# Editing a minibinder against a Streptacidiphilus PRC-barrel protein

A tryptophan sits near the start of the target strand that runs through this site, followed by leucine, phenylalanine, histidine and tyrosine. The target is a PRC-barrel domain-containing protein from Streptacidiphilus, possibly one domain of it, and the starting design was a 64-residue minibinder. All structures and binding effects here were computed, not measured, and may be mistaken.

Target: MSGTPSPPARWLFHYELEEFPGLGSLTTYTVQAEDGRLGTILRTVDAPGTGLLMVNTGPWIFGRLLAVPAGLITEVDRDAGTVRVAATKRHLRRAPDYRADTPEAFADYRTKTADYFGPLGVTQRLTP

Starting binder: SERIENAWVDVFVADGEAFIDANYIVEDGKLRRLRFVVPAEEYSDEALKELAKRLLREVVERLR

Predicted structure:
Amino acid sequence: MSGTPSPPARWLFHYELEEFPGLGSLTTYTVQAEDGRLGTILRTVDAPGTGLLMVNTGPWIFGRLLAVPAGLITEVDRDAGTVRVAATKRHLRRAPDYRADTPEAFADYRTKTADYFGPLGVTQRLTP
Amino acid sequence: SERIENAWVDVFVADGEAFIDANYIVEDGKLRRLRFVVPAEEYSDEALKELAKRLLREVVERLR
């Protein structure tokens, strides 16, 4: 009857196995973007649809947090305390601002961010 | 054999497809990611979440 457009992109689900440390184990690590140091992970967020690294990129702890999807991680060096991500600093700085002060703000953030980044990171495509 | 230090799954839905990404970090710090793709219209959101949990478990168990 009516031609239904494809539903908008959405992050549906994020789940961490209970027997392993969560992404929070990366708190305090330095993030290395493709083009250099981005900042230090202040905390992580277990958000529906994706995990986020909240990276402090500036001298002030309250004014310079960037939300970096964990799906961009390519490598973790535990001895150096670094996390590498597959994006440039510019790409990350232009992403939608993280907002979770109301459920509506968070839903808007999720939609915009899913549209901005699309499906993250591809190492192998398999069909179950 | 390699030890796993983190393991999680993400589900992203776009353009009629559901992308189920099973992620894990091995002891040397490398992230491994396997992406499973299924037609989104064939699964409810709850079925996708359950499938994702099962796939993540299976991936982890194959590395033992």

The binder's first strand paired backbone to backbone with target R10 to L17, its first helix lay over that stretch, and its third strand met target V76. A script chose the edits, all in the binder.

## Round 1

The edits were W8M, D10M, E27F and D45V. W8 had packed on target H14, E16 and L23, D10 had hydrogen-bonded to target H14, E27 had grazed target R78, and D45 had formed a salt bridge with target R10.

Predicted affinity fell sharply, and the starting design stayed. The variant could not be placed reliably, perhaps because an aromatic ring and two polar links vanished together.

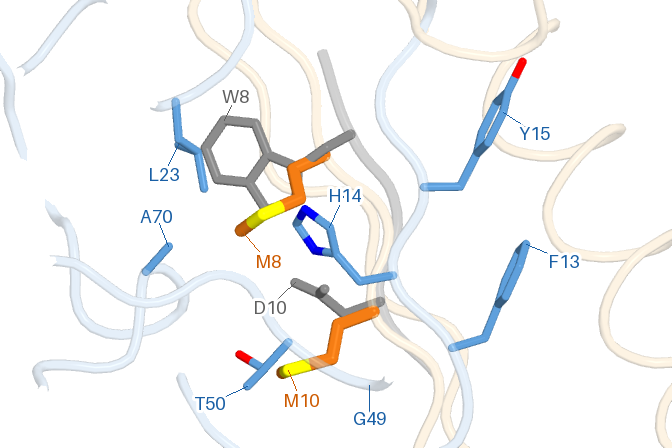
W8M and D10M, laid onto the earlier pose near target H14 and L23, with old side chains gray, new ones orange and target residues blue. The close-ups each come from a single predicted structure, whose polar contacts are dashed; the text follows the consensus of the predictions, so the two can differ.

## Round 2

E5V and N6Y changed the first strand, where E5 had formed a salt bridge with target R78 and N6 had hydrogen-bonded to the backbone of target P21 and G22.

The pair ranked far higher and became the best design so far. V5 still rested on target R78, while Y6 covered target P21, G22 and L26 and hydrogen-bonded to target S25. A ring with a polar tip plausibly suits this patch, though neither edit was tested alone.

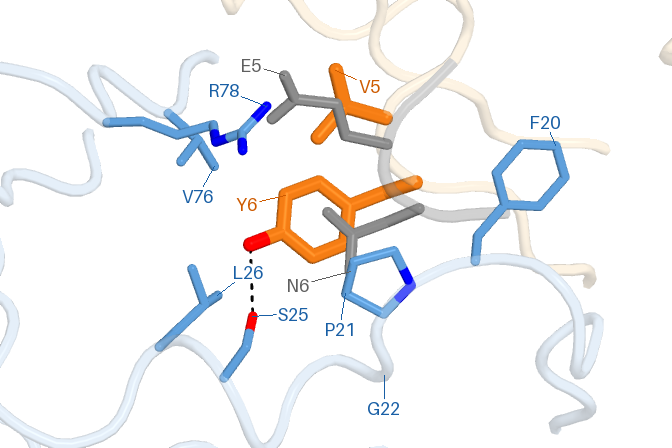
N6Y and E5V beside target P21, G22, S25, L26 and R78.

## Round 3

I4Y replaced a loop residue touching target F20, and V11A shortened a strand residue paired with and packed against target L12 and F13.

They were expected to reduce affinity greatly and were dropped. No dependable pose emerged. Alanine offers less surface than valine and favors strands less, which may have weakened the pairing.

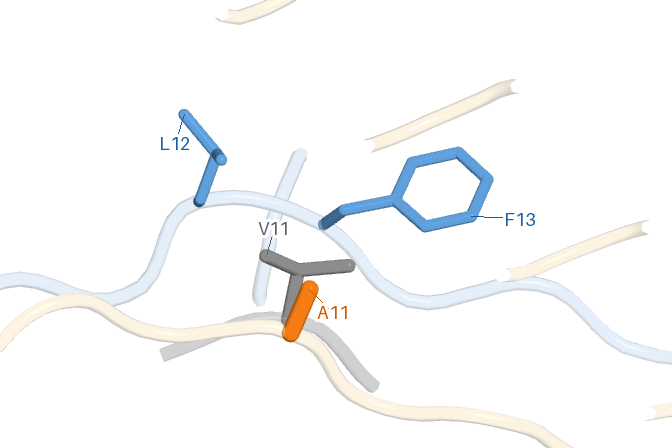
V11A beside target L12 and F13.

## Round 4

L34Q changed a third-strand residue by then without steady target contact, and L56I changed a helix residue lying on target Y15 and L17.

Predicted affinity rose, and both edits were carried forward. Q34 only brushed target Q124, and I56 kept just target L17, so the contacts do not explain the gain.

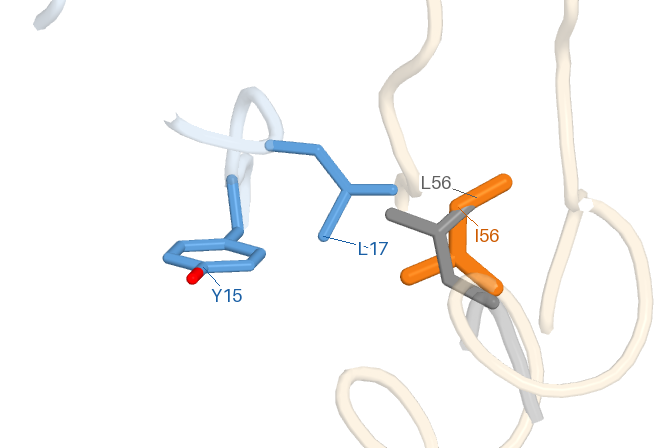
L56I beside target Y15 and L17.

## Round 5

This round combined F12L, F19Y, K30E and L31A. F12 had spread over target A9 to W11, A114, G118 and P119, while F19 had no steady contact. K30 had touched target E75, and L31 had paired with and packed on target T74.

The variant ranked higher and became the best design so far. Binder L12 retained target W11, G118 and P119, Y19 reached target P119, and E30 barely met target T74. A31 kept its pairing and added target I73, and W8 gained target A70. A smaller residue at 31 may let the binder settle closer, but the credit cannot be divided.

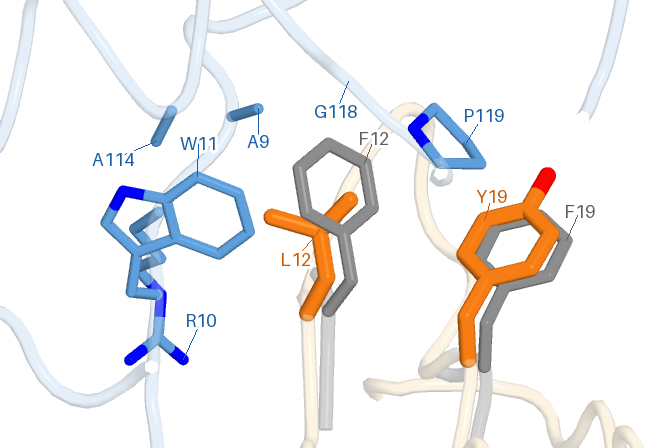
F12L and F19Y near target W11, G118 and P119.

## Round 6

A7F, A31S, K49I and A52W came together. A7 had lain against target L17 and F20, A31 against target I73 and T74, K49 against target L12 and F13, and A52 against target F13.

Predicted affinity fell steeply, and the edits were discarded. The pose was uncertain. Large rings replacing two interface alanines may have crowded the target.

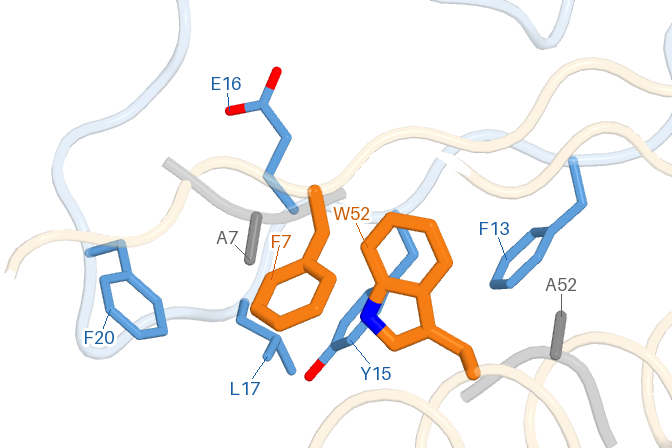
A7F and A52W, laid onto the earlier pose near target F13, L17 and F20.

## Round 7

D15E lengthened a loop residue hydrogen-bonded to target S6, and A31L restored leucine against target I73 and T74.

This variant ranked lower and was set aside. E15 lost the hydrogen bond, while L31 touched the same residues as alanine. Either the lost bond or the added bulk could be responsible.

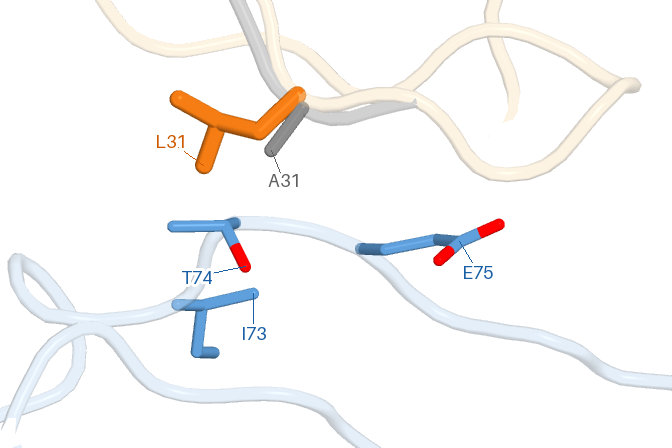
A31L beside target I73, T74 and E75.

## Round 8

W8V removed the ring lying on target H14, E16, L23 and A70, and A52L enlarged the helix residue facing target F13.

The pair was expected to reduce affinity substantially and was not kept. No reliable complex was modelled. Valine probably cannot cover what tryptophan did, and leucine may have been cramped at 52.

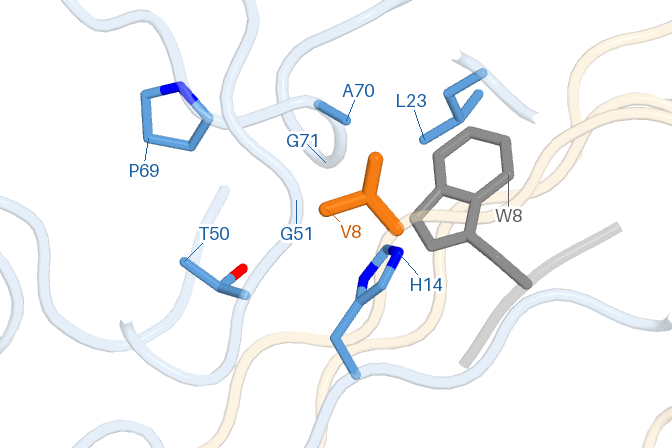
W8V, laid onto the earlier pose near target H14, L23 and A70.

## Round 9

D10Q replaced an aspartate hydrogen-bonded to target H14 and T50, and I56R put a charge against target L17.

The result ranked far lower, leaving the best design so far unchanged. Q10 touched target W11 but lost both hydrogen bonds. R56 still lay on target L17, and the salt bridge to target E19 passed from binder R57 to R64. The short aspartate likely fits its polar partners better, and a charge may sit poorly against leucine.

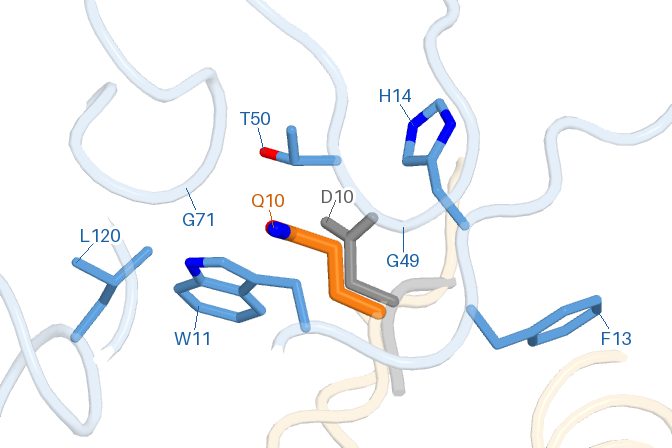
D10Q among target W11, H14 and T50.

## Round 10

The edits were Y19N, E27R, A31L and R57Y. Y19 had touched target P119, E27 had skimmed target R78, A31 had met target I73 and T74, and R57 had formed a salt bridge with target E19.

Predicted affinity dropped a long way, and none was retained. L31 kept alanine's partners, but N19, R27 and Y57 made no lasting contact. Losing both the proline packing and the salt bridge probably contributed.

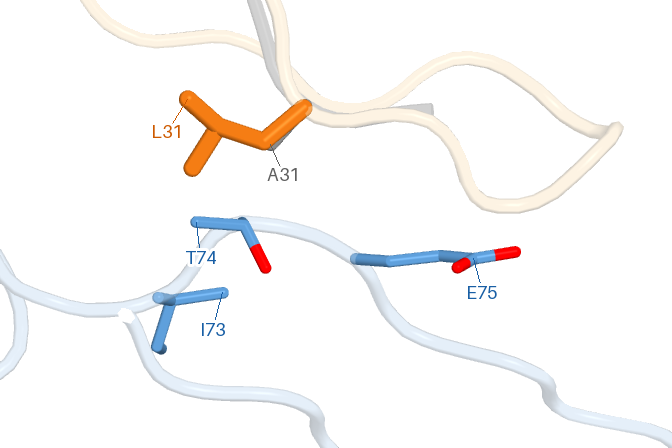
A31L against target I73 and T74.

## Round 11

L12F restored phenylalanine where leucine touched target W11, G118 and P119, and R64A trimmed the terminal residue, which grazed target E19 and F20.

Predicted affinity was essentially unchanged, so the best design so far stood. F12 regained target A9, R10 and A114, and A64 had no steady contact. The wider footprint apparently added little, unless R64A offset it.

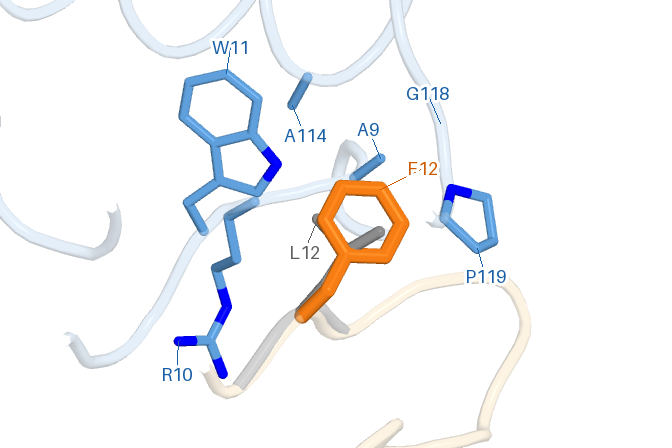
L12F among target A9, R10, W11, A114, G118 and P119.

## Round 12

L12Y changed the residue on target W11, G118 and P119, alongside A31L facing target I73 and T74.

The variant ranked lower and was dropped. Y12 added target A9 and A114, and L31 kept the same partners. All three variants restoring L31 had ranked lower, suggesting a preference for alanine, although each carried other edits.

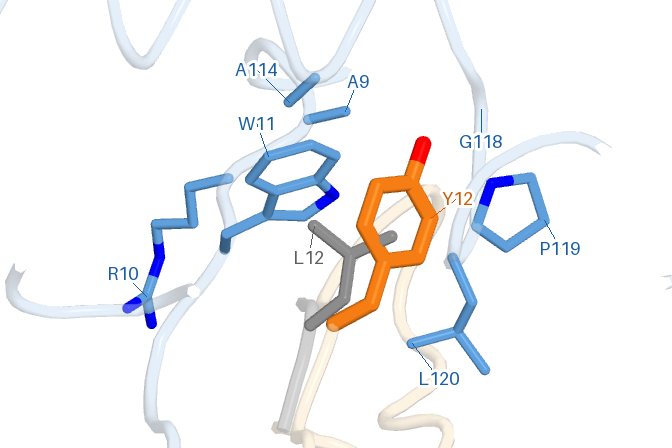
L12Y near target A9, W11, A114, G118 and P119.

## Round 13

E27N altered the loop residue brushing target R78, and R33E reversed the charge of a residue hydrogen-bonded to the backbone of target G71 and L120.

These edits were expected to reduce affinity and were left behind. N27 made no steady contact, and E33 touched only target V122. Glutamate cannot donate hydrogen bonds to backbone carbonyls as arginine can, a likely cause.

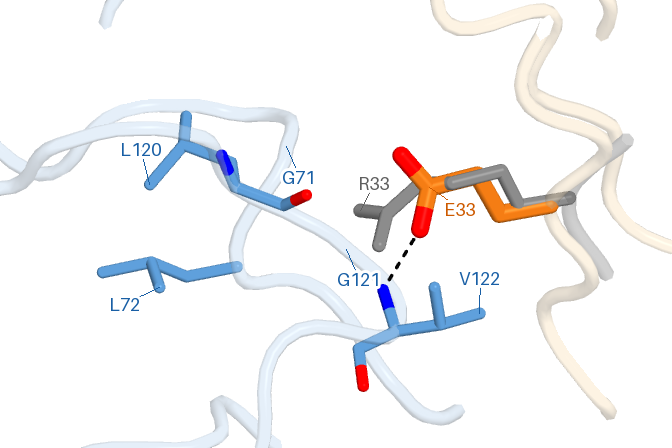
R33E near target G71, L120 and V122.

## Round 14

I4F and A7I enlarged two residues touching target F20, with A7 also paired to target L17.

Predicted affinity fell heavily, and neither was kept. Both held their contacts, but binder V60 lost target L17. Extra bulk may have nudged the helix away.

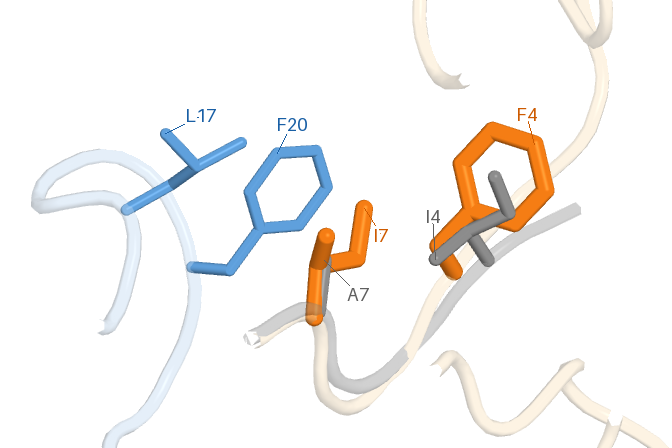
A7I and I4F beside target L17 and F20.

## Round 15

A7N made the residue against target L17 and F20 polar, and L48F enlarged a helix residue on target L12.

The pair ranked much lower and was discarded. Its placement was unreliable. Every replacement for A7 had been larger and had accompanied a large loss, consistent with a tight space, though none came alone.

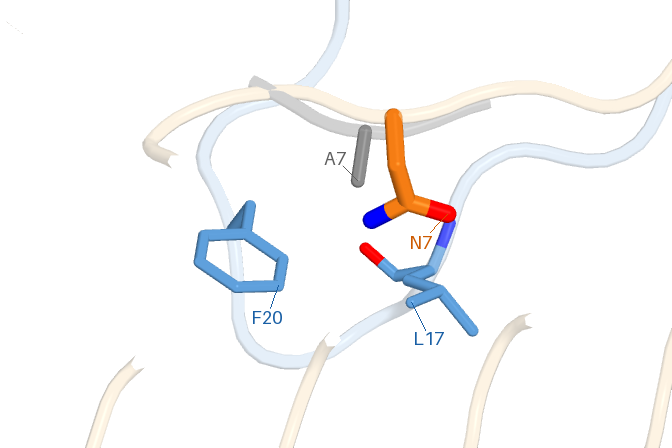
A7N, laid onto the earlier pose beside target L17 and F20.

## Round 16

Y6F, L12E, E30Y and R35Q were combined. Y6 had hydrogen-bonded to target S25, and R35 to the backbone of target L120. Binder L12 had covered target W11, G118 and P119, while E30 had grazed target T74.

Predicted affinity fell markedly, and the edits were not adopted. F6 and Q35 lost those hydrogen bonds, and E12 kept only target W11. New packing of Y30 on target E75 and I56 on target Y15 apparently could not compensate.

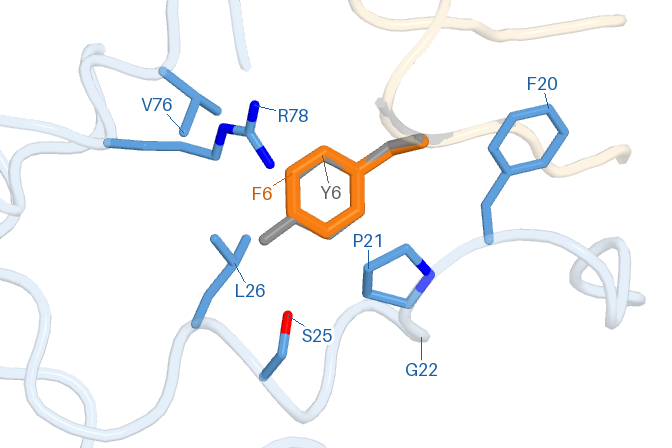
Y6F beside target P21, G22, S25 and L26.

## Round 17

The edits were I4A, L12V, G29S and I56K. I4 had touched target F20, binder L12 had touched target W11, G118 and P119, G29 had paired with target V76, and I56 had rested on target L17.

The variant ranked far lower and was dropped. No trustworthy pose was found, possibly because three hydrophobic contacts were shortened or charged at once.

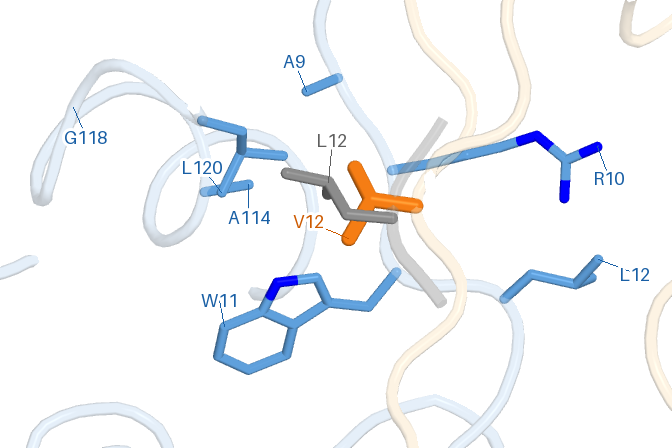
L12V near target W11, A114 and G118.

## What the target wants

The best design overall came from round 5 and ranked far higher than the start, with a confidently predicted interface. It carried E5V, N6Y, F12L, F19Y, K30E, L31A, L34Q and L56I.

Final binder: SERIVYAWVDVLVADGEAYIDANYIVEDGEARRQRFVVPAEEYSDEALKELAKRLIREVVERLR

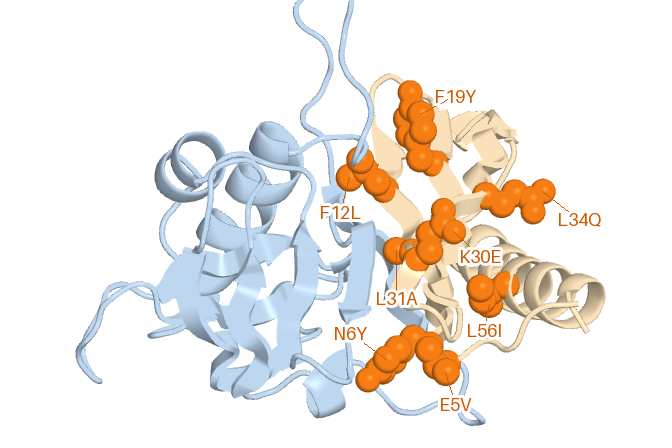
The final complex, with the target pale blue, the binder pale orange and side chains changed from the start as orange spheres.

Because edits always came in groups, each preference is an inference. The predictions favor a binder strand paired along target R10 to L17, with V11 on target L12 and F13, W8 over target H14 and L23, and D10 bonded to target H14 and T50. They favor Y6 for target P21 to L26, and leucine or phenylalanine at binder position 12 for target W11 and P119, with Y19 alongside.

Binder positions 7, 31 and 52 appear best as alanine, and 4 and 56 as aliphatic residues such as isoleucine. Binder R33 and R35 supply hydrogen bonds to target backbone, while D45 and R57 pair with target R10 and E19.

The predictions disfavor enlarging those alanines, shrinking W8, placing charge at binder positions 12 or 56, and giving up the polar links.